User: The target is a plasmid stabilization protein from the Parcubacteria group: MYTILQTSSARRQYKKLPRDVAENVAKLFTGEFAEDPFSSTLDIVKLKVPISGYRIRAGDYRILYTVEKKQITVYSIKHRKDAYRR

The starting binder is a nanobody: QVQLVESGGGLAQAGGSLRLSCAASGRTDSINVMAWFRQPPGKEREFVAAGIVGTSVTYYADSVKGRFTISRDNAKNTVYLQMNSLKPEDTAVYYCAAALRFSVYDSEDYDYWGQGTQVTVSS

Where do they meet?

Reply: The binder's CDR1 meets target Arg11 and Lys15, CDR2 follows the target's helical stretch from Ala22 to Thr30, and CDR3 reaches target Thr3, Tyr14, Phe29 and Thr30. Numbering is sequential, not an antibody scheme. All structures and binding effects here are computed, so they are plausible estimates rather than measurements. Each design modifies the baseline, the best binder so far.

User: Binder Thr55 touches target Ala22 and Glu23. Would serine in place of Thr55 make a stronger or weaker candidate?

Reply: Weaker, by prediction, with no reliable placement on the target. Serine keeps the hydroxyl, so threonine's methyl group probably supplies useful packing.

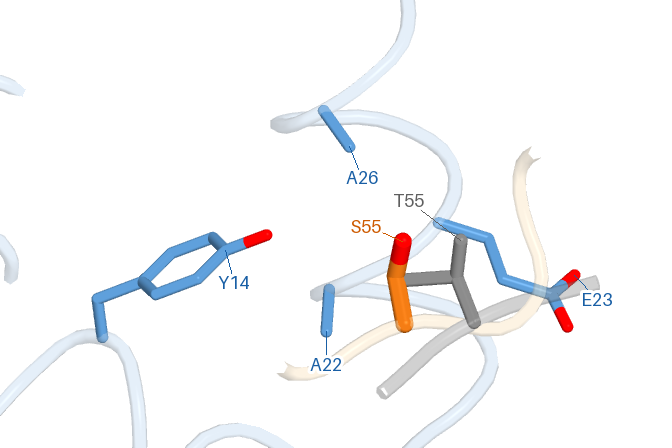
Serine (orange) in place of Thr55 (gray), with target Tyr14, Ala22, Glu23 and Ala26 (blue). These views use one predicted model apiece and draw its polar contacts as dashes; some don't hold up in repeat predictions, and the text doesn't count them.

User: Binder Ser56 hydrogen-bonds to target Glu23 through backbone and side chain. In which direction does threonine in place of Ser56 push binding?

Reply: Nowhere; predicted binding stays put, as does the baseline. Threonine preserves those bonds and adds packing against the glutamate, apparently too little to matter.

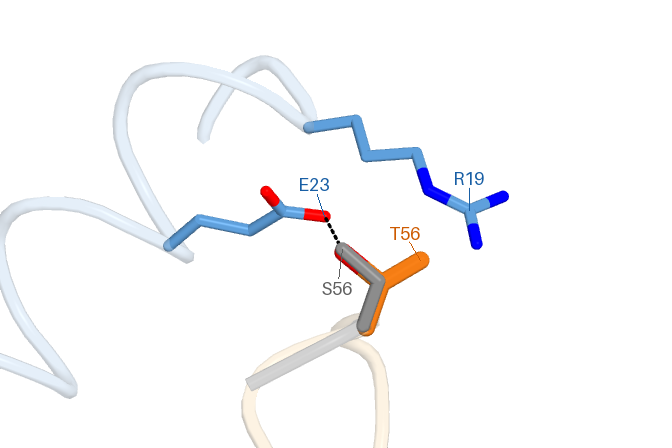
Threonine in place of Ser56, with target Arg19 and Glu23.

User: Binder Asp29 makes backbone hydrogen bonds to target Arg11 and Lys15. Methionine in place of Asp29, plus threonine in place of Ser56, would impair recognition. True?

Reply: True, predicted recognition is impaired, and no dependable pose emerges. Threonine alone is neutral, which casts suspicion on methionine or the combination.

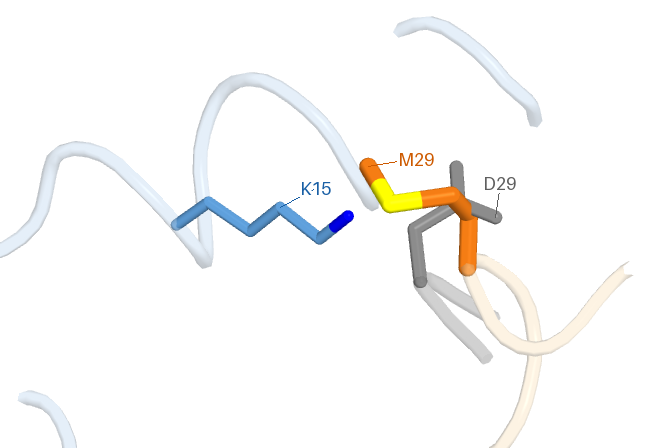
Methionine in place of Asp29, with target Lys15.

User: Evaluate how tryptophan in place of that same Asp29 affects affinity.

Reply: No discernible effect is predicted, so aspartate stays. Tryptophan retains the backbone bond to target Arg11, though not to Lys15, suggesting that a negative charge is dispensable here.

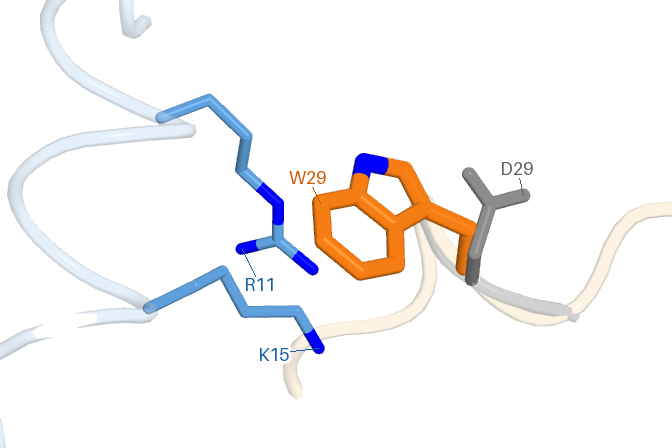
Tryptophan in place of Asp29, with target Arg11 and Lys15.

User: Binder Arg101 rests against target Thr3. True or false: lysine in place of Arg101 would cost some binding.

Reply: False; predicted binding is retained, without displacing the baseline. Lysine touches target Thr3 and Leu5, so either long, flexible side chain seems to suit this strand.

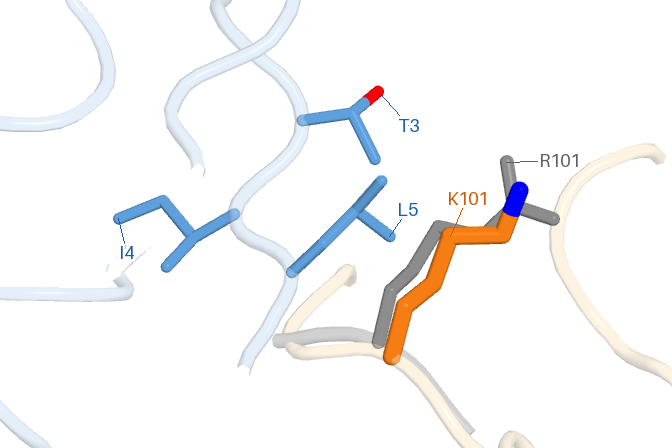
Lysine in place of Arg101, with target Thr3, Ile4 and Leu5.

User: Binder Ile52 contacts target Ala26, and binder Ser56 bonds to target Glu23. With valine in place of Ile52 and threonine in place of Ser56, would binding suffer?

Reply: No, it is predicted to improve, and both substitutions enter the baseline. Valine still meets target Ala26, while threonine bonds to and leans against Glu23. Since threonine alone changes little, the smaller valine may fit better, by itself or together with threonine.

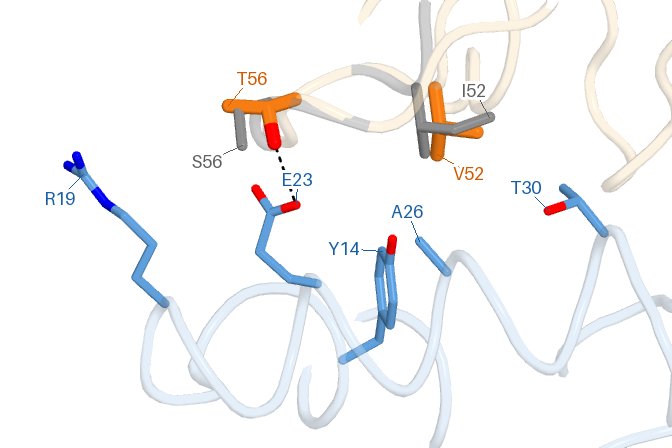
Valine and threonine in place of Ile52 and Ser56, with target residues including Glu23 and Ala26.

User: Binder Gly54 has no lasting contact, and Thr55 now touches target Glu23 and Ala26. Would arginine in place of Gly54 and aspartate in place of Thr55 make a stronger or weaker candidate?

Reply: Far weaker, the prediction suggests, with no trustworthy pose. Aspartate might repel target Glu23, or arginine might crowd the loop; this design cannot separate them.

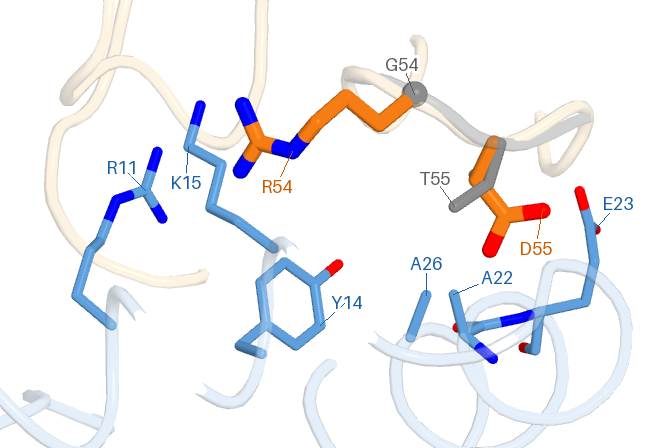
Arginine and aspartate in place of Gly54 and Thr55, overlaid on the earlier pose, with target residues including Glu23 and Ala26.

User: Which way does tyrosine in place of that same Thr55 push binding?

Reply: Neither way in the prediction, so threonine stays. Tyrosine lies against target Tyr14, Ala22 and Glu23. This position seems to tolerate added bulk better than trimming.

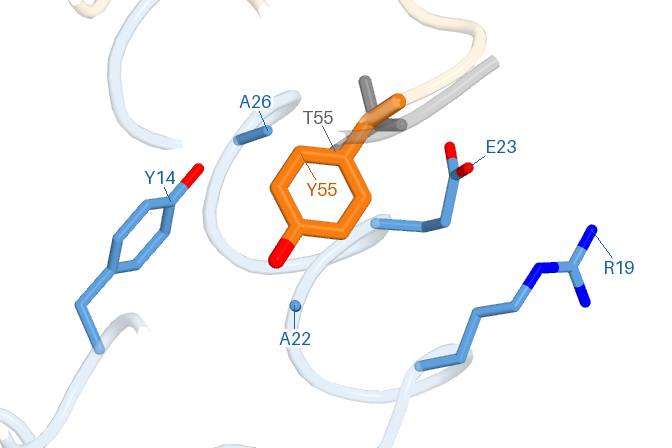
Tyrosine in place of Thr55, with target residues including Tyr14, Ala22 and Glu23.

User: Binder Asn32 hydrogen-bonds to target Arg11. Lysine in place of Asn32 would impair recognition. True?

Reply: True, severe impairment is predicted, leaving the binder's placement uncertain. Lysine cannot accept that hydrogen bond and probably repels the arginine.

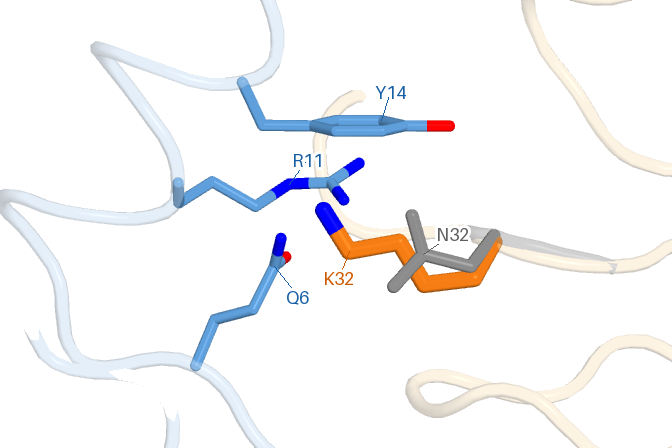
Lysine in place of Asn32, overlaid on the earlier pose, with target Gln6, Arg11 and Tyr14.

User: Binder Asp109 makes no consistent target contact. Evaluate the effect of proline in place of Asp109.

Reply: Predicted affinity increases, and proline joins the baseline. It has no consistent contact in this design either, so contacts do not explain the gain. It may stiffen CDR3 in a useful shape.

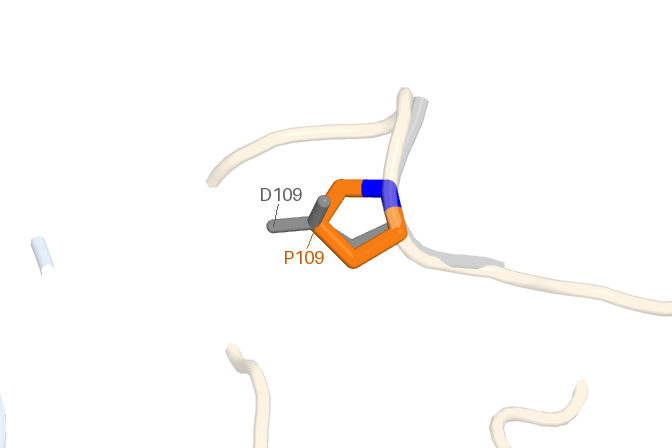
Proline in place of Asp109, with no target residue near enough to draw.

User: Binder Ser30 grazes target Arg11. Binder Phe102 shares a backbone hydrogen bond with target Ile4 and nestles among Ile4, Gln6, Tyr14, Phe29 and Thr30. True or false: tryptophan in place of Ser30 and valine in place of Phe102 would cost binding.

Reply: True, a large loss is predicted, without a credible pose. Valine probably cannot fill the ring's largely hydrophobic niche, though the bulky tryptophan may also contribute.

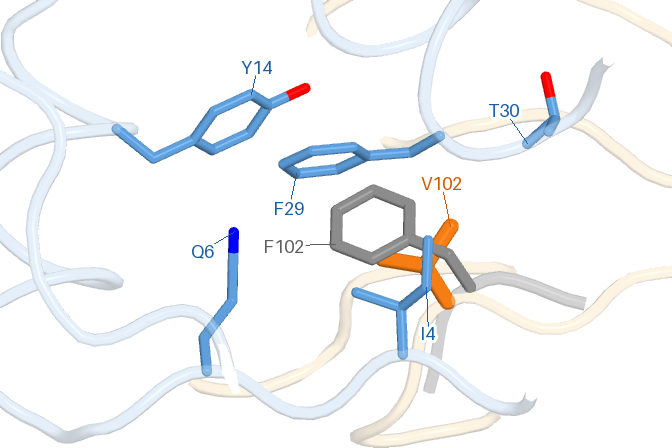
Valine in place of Phe102, with target Ile4, Gln6, Tyr14, Phe29 and Thr30.

User: Binder Thr55 touches target Glu23 and Ala26, and binder Arg101 now meets target Thr3 and Leu5. With serine in place of Thr55 and tyrosine in place of Arg101, would binding suffer?

Reply: Yes, predicted binding suffers greatly, and the pose is unresolved. Serine is already unfavorable in the starting binder, so tyrosine's share is unclear.

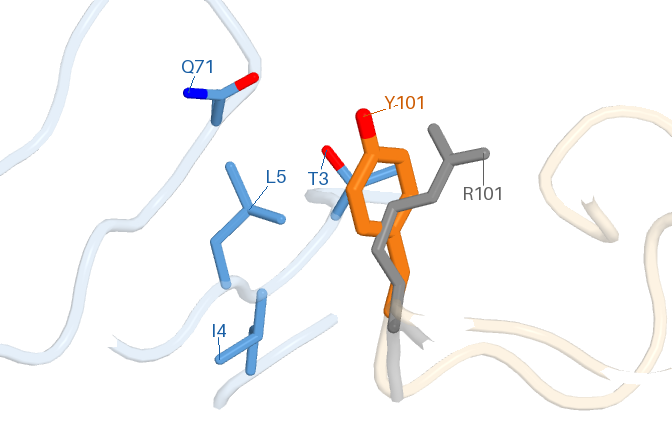
Tyrosine in place of Arg101, with target Thr3, Ile4, Leu5 and Gln71.

User: Binder Tyr59 touches and hydrogen-bonds to target Thr30. Would isoleucine in place of Tyr59 make a stronger or weaker candidate?

Reply: Stronger, by prediction, and it becomes the baseline. Isoleucine keeps the packing without the hydrogen bond, so a compact hydrophobic group may fit better. Elsewhere, binder Tyr105 gains contact with target Met1, while binder Ile31 loses its backbone bond to target Arg11 and binder Phe102 leaves target Thr30.

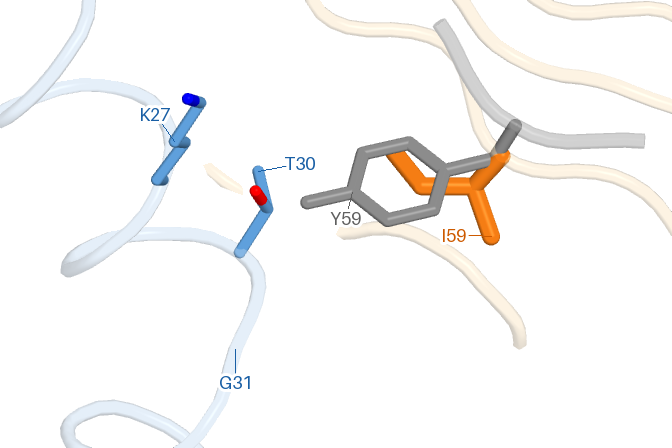
Isoleucine in place of Tyr59, with target Lys27, Thr30 and Gly31.

User: Binder Ser30 skims target Arg11, and binder Val33 has no regular contact. In which direction do tyrosine in place of Ser30 and isoleucine in place of Val33 push binding?

Reply: Downward, in the prediction. Tyrosine rests against target Arg11 and makes a backbone bond to it, while isoleucine brushes target Thr30. These added contacts do not explain the decline.

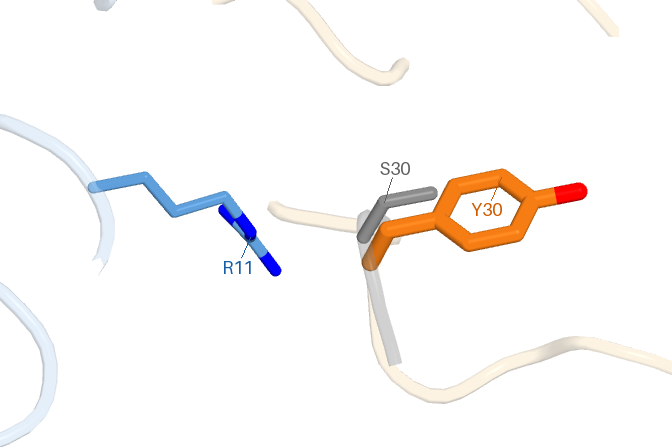
Tyrosine in place of Ser30, with target Arg11.

User: Binder Ile59 sits against target Thr30. Glutamine in place of Ile59 would impair recognition. True?

Reply: True, predicted recognition falls sharply, with no convincing pose. The polar amide probably lacks the hydrophobic surface that both isoleucine and tyrosine offer.

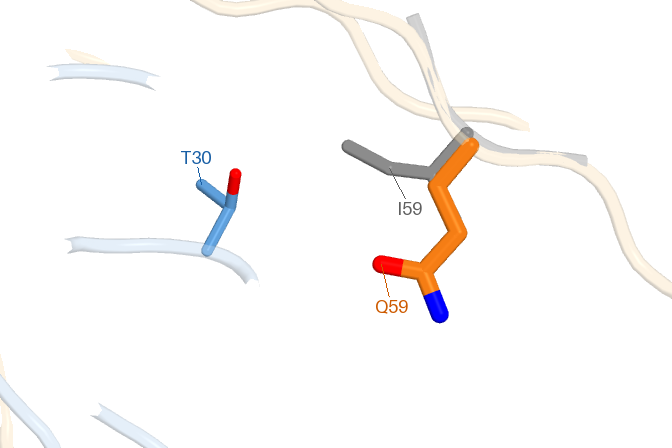
Glutamine in place of Ile59, overlaid on the earlier pose, with target Thr30.

User: Evaluate isoleucine in place of Val33 alone, where valine lacks regular target contact.

Reply: Computed affinity shows no discernible change, so valine stays. Isoleucine again just reaches target Thr30. This points to tyrosine at binder position 30 as the likelier liability in the earlier pair.

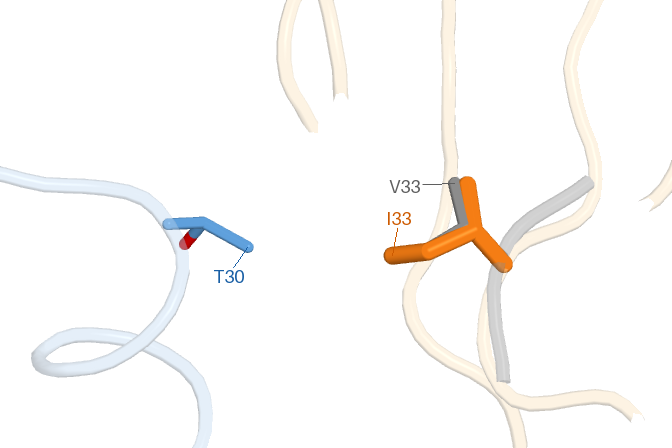
Isoleucine in place of Val33, with target Thr30.

User: Binder Thr56 leans against target Glu23 and bonds to it through backbone and side chain. True or false: lysine in place of Thr56 would cost binding.

Reply: True, a loss is predicted. Only the backbone bond survives, and binder Thr55 loses contact with target Ala26. A short hydroxyl side chain apparently suits this glutamate better than a long, oppositely charged one.

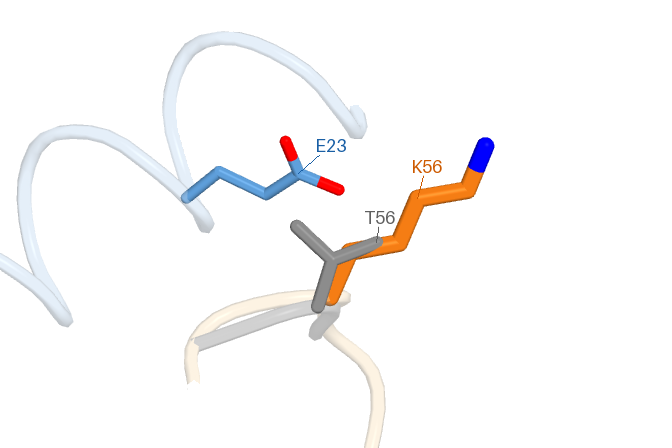
Lysine in place of Thr56, with target Glu23.

User: Binder Val57 contacts target Ala26 and Lys27. With isoleucine in place of Val57, would binding suffer?

Reply: Yes, heavily, according to the prediction. Isoleucine keeps those contacts, but binder Val52 and Thr55 lose target Ala26, and binder Ile59 loses target Thr30. The extra carbon may wedge CDR2 away from the helix.

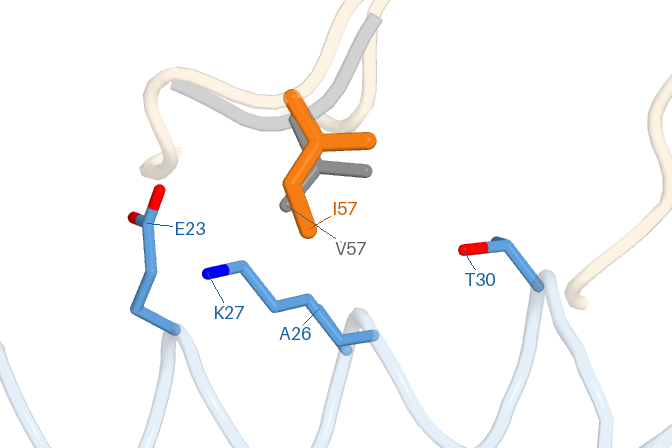
Isoleucine in place of Val57, with target Glu23, Ala26, Lys27 and Thr30.

User: Which design is best overall?

Reply: The one with valine in place of Ile52, threonine in place of Ser56, isoleucine in place of Tyr59 and proline in place of Asp109: QVQLVESGGGLAQAGGSLRLSCAASGRTDSINVMAWFRQPPGKEREFVAAGVVGTTVTIYADSVKGRFTISRDNAKNTVYLQMNSLKPEDTAVYYCAAALRFSVYDSEPYDYWGQGTQVTVSS

It is predicted to bind far better than the starting nanobody, with moderate confidence in its interface.

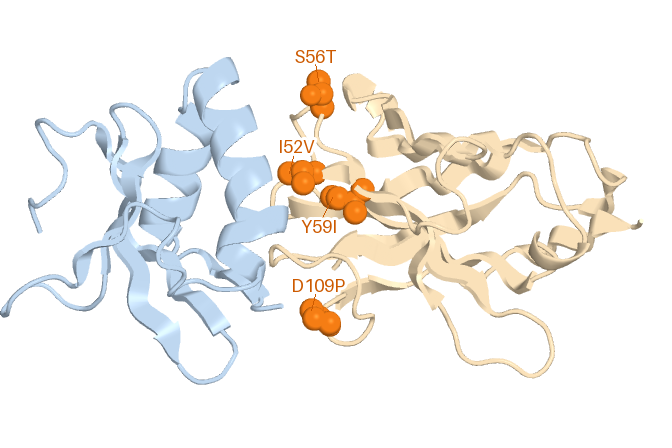
The final complex, with the target pale blue, the binder pale orange and substituted side chains as orange spheres.

User: What does this target want from a binder?

Reply: The predictions favor a closely fitted CDR2: valines at binder positions 52 and 57 against target Ala26, isoleucine at 59 against target Thr30, and a short hydroxyl side chain at 56 for target Glu23. Binder position 55 accepts threonine or tyrosine.

Elsewhere in the binder, they favor keeping Asn32 to bond with target Arg11, arginine or lysine at 101 along the target strand, and probably Phe102 among target Ile4, Tyr14 and Phe29. Proline is preferred at binder position 109, and touches target Thr3 in the final complex.

They disfavor lysine at binder positions 32 and 56, serine at 55, extra bulk at 57, glutamine at 59 and, less certainly, methionine at 29 and large aromatics at 30.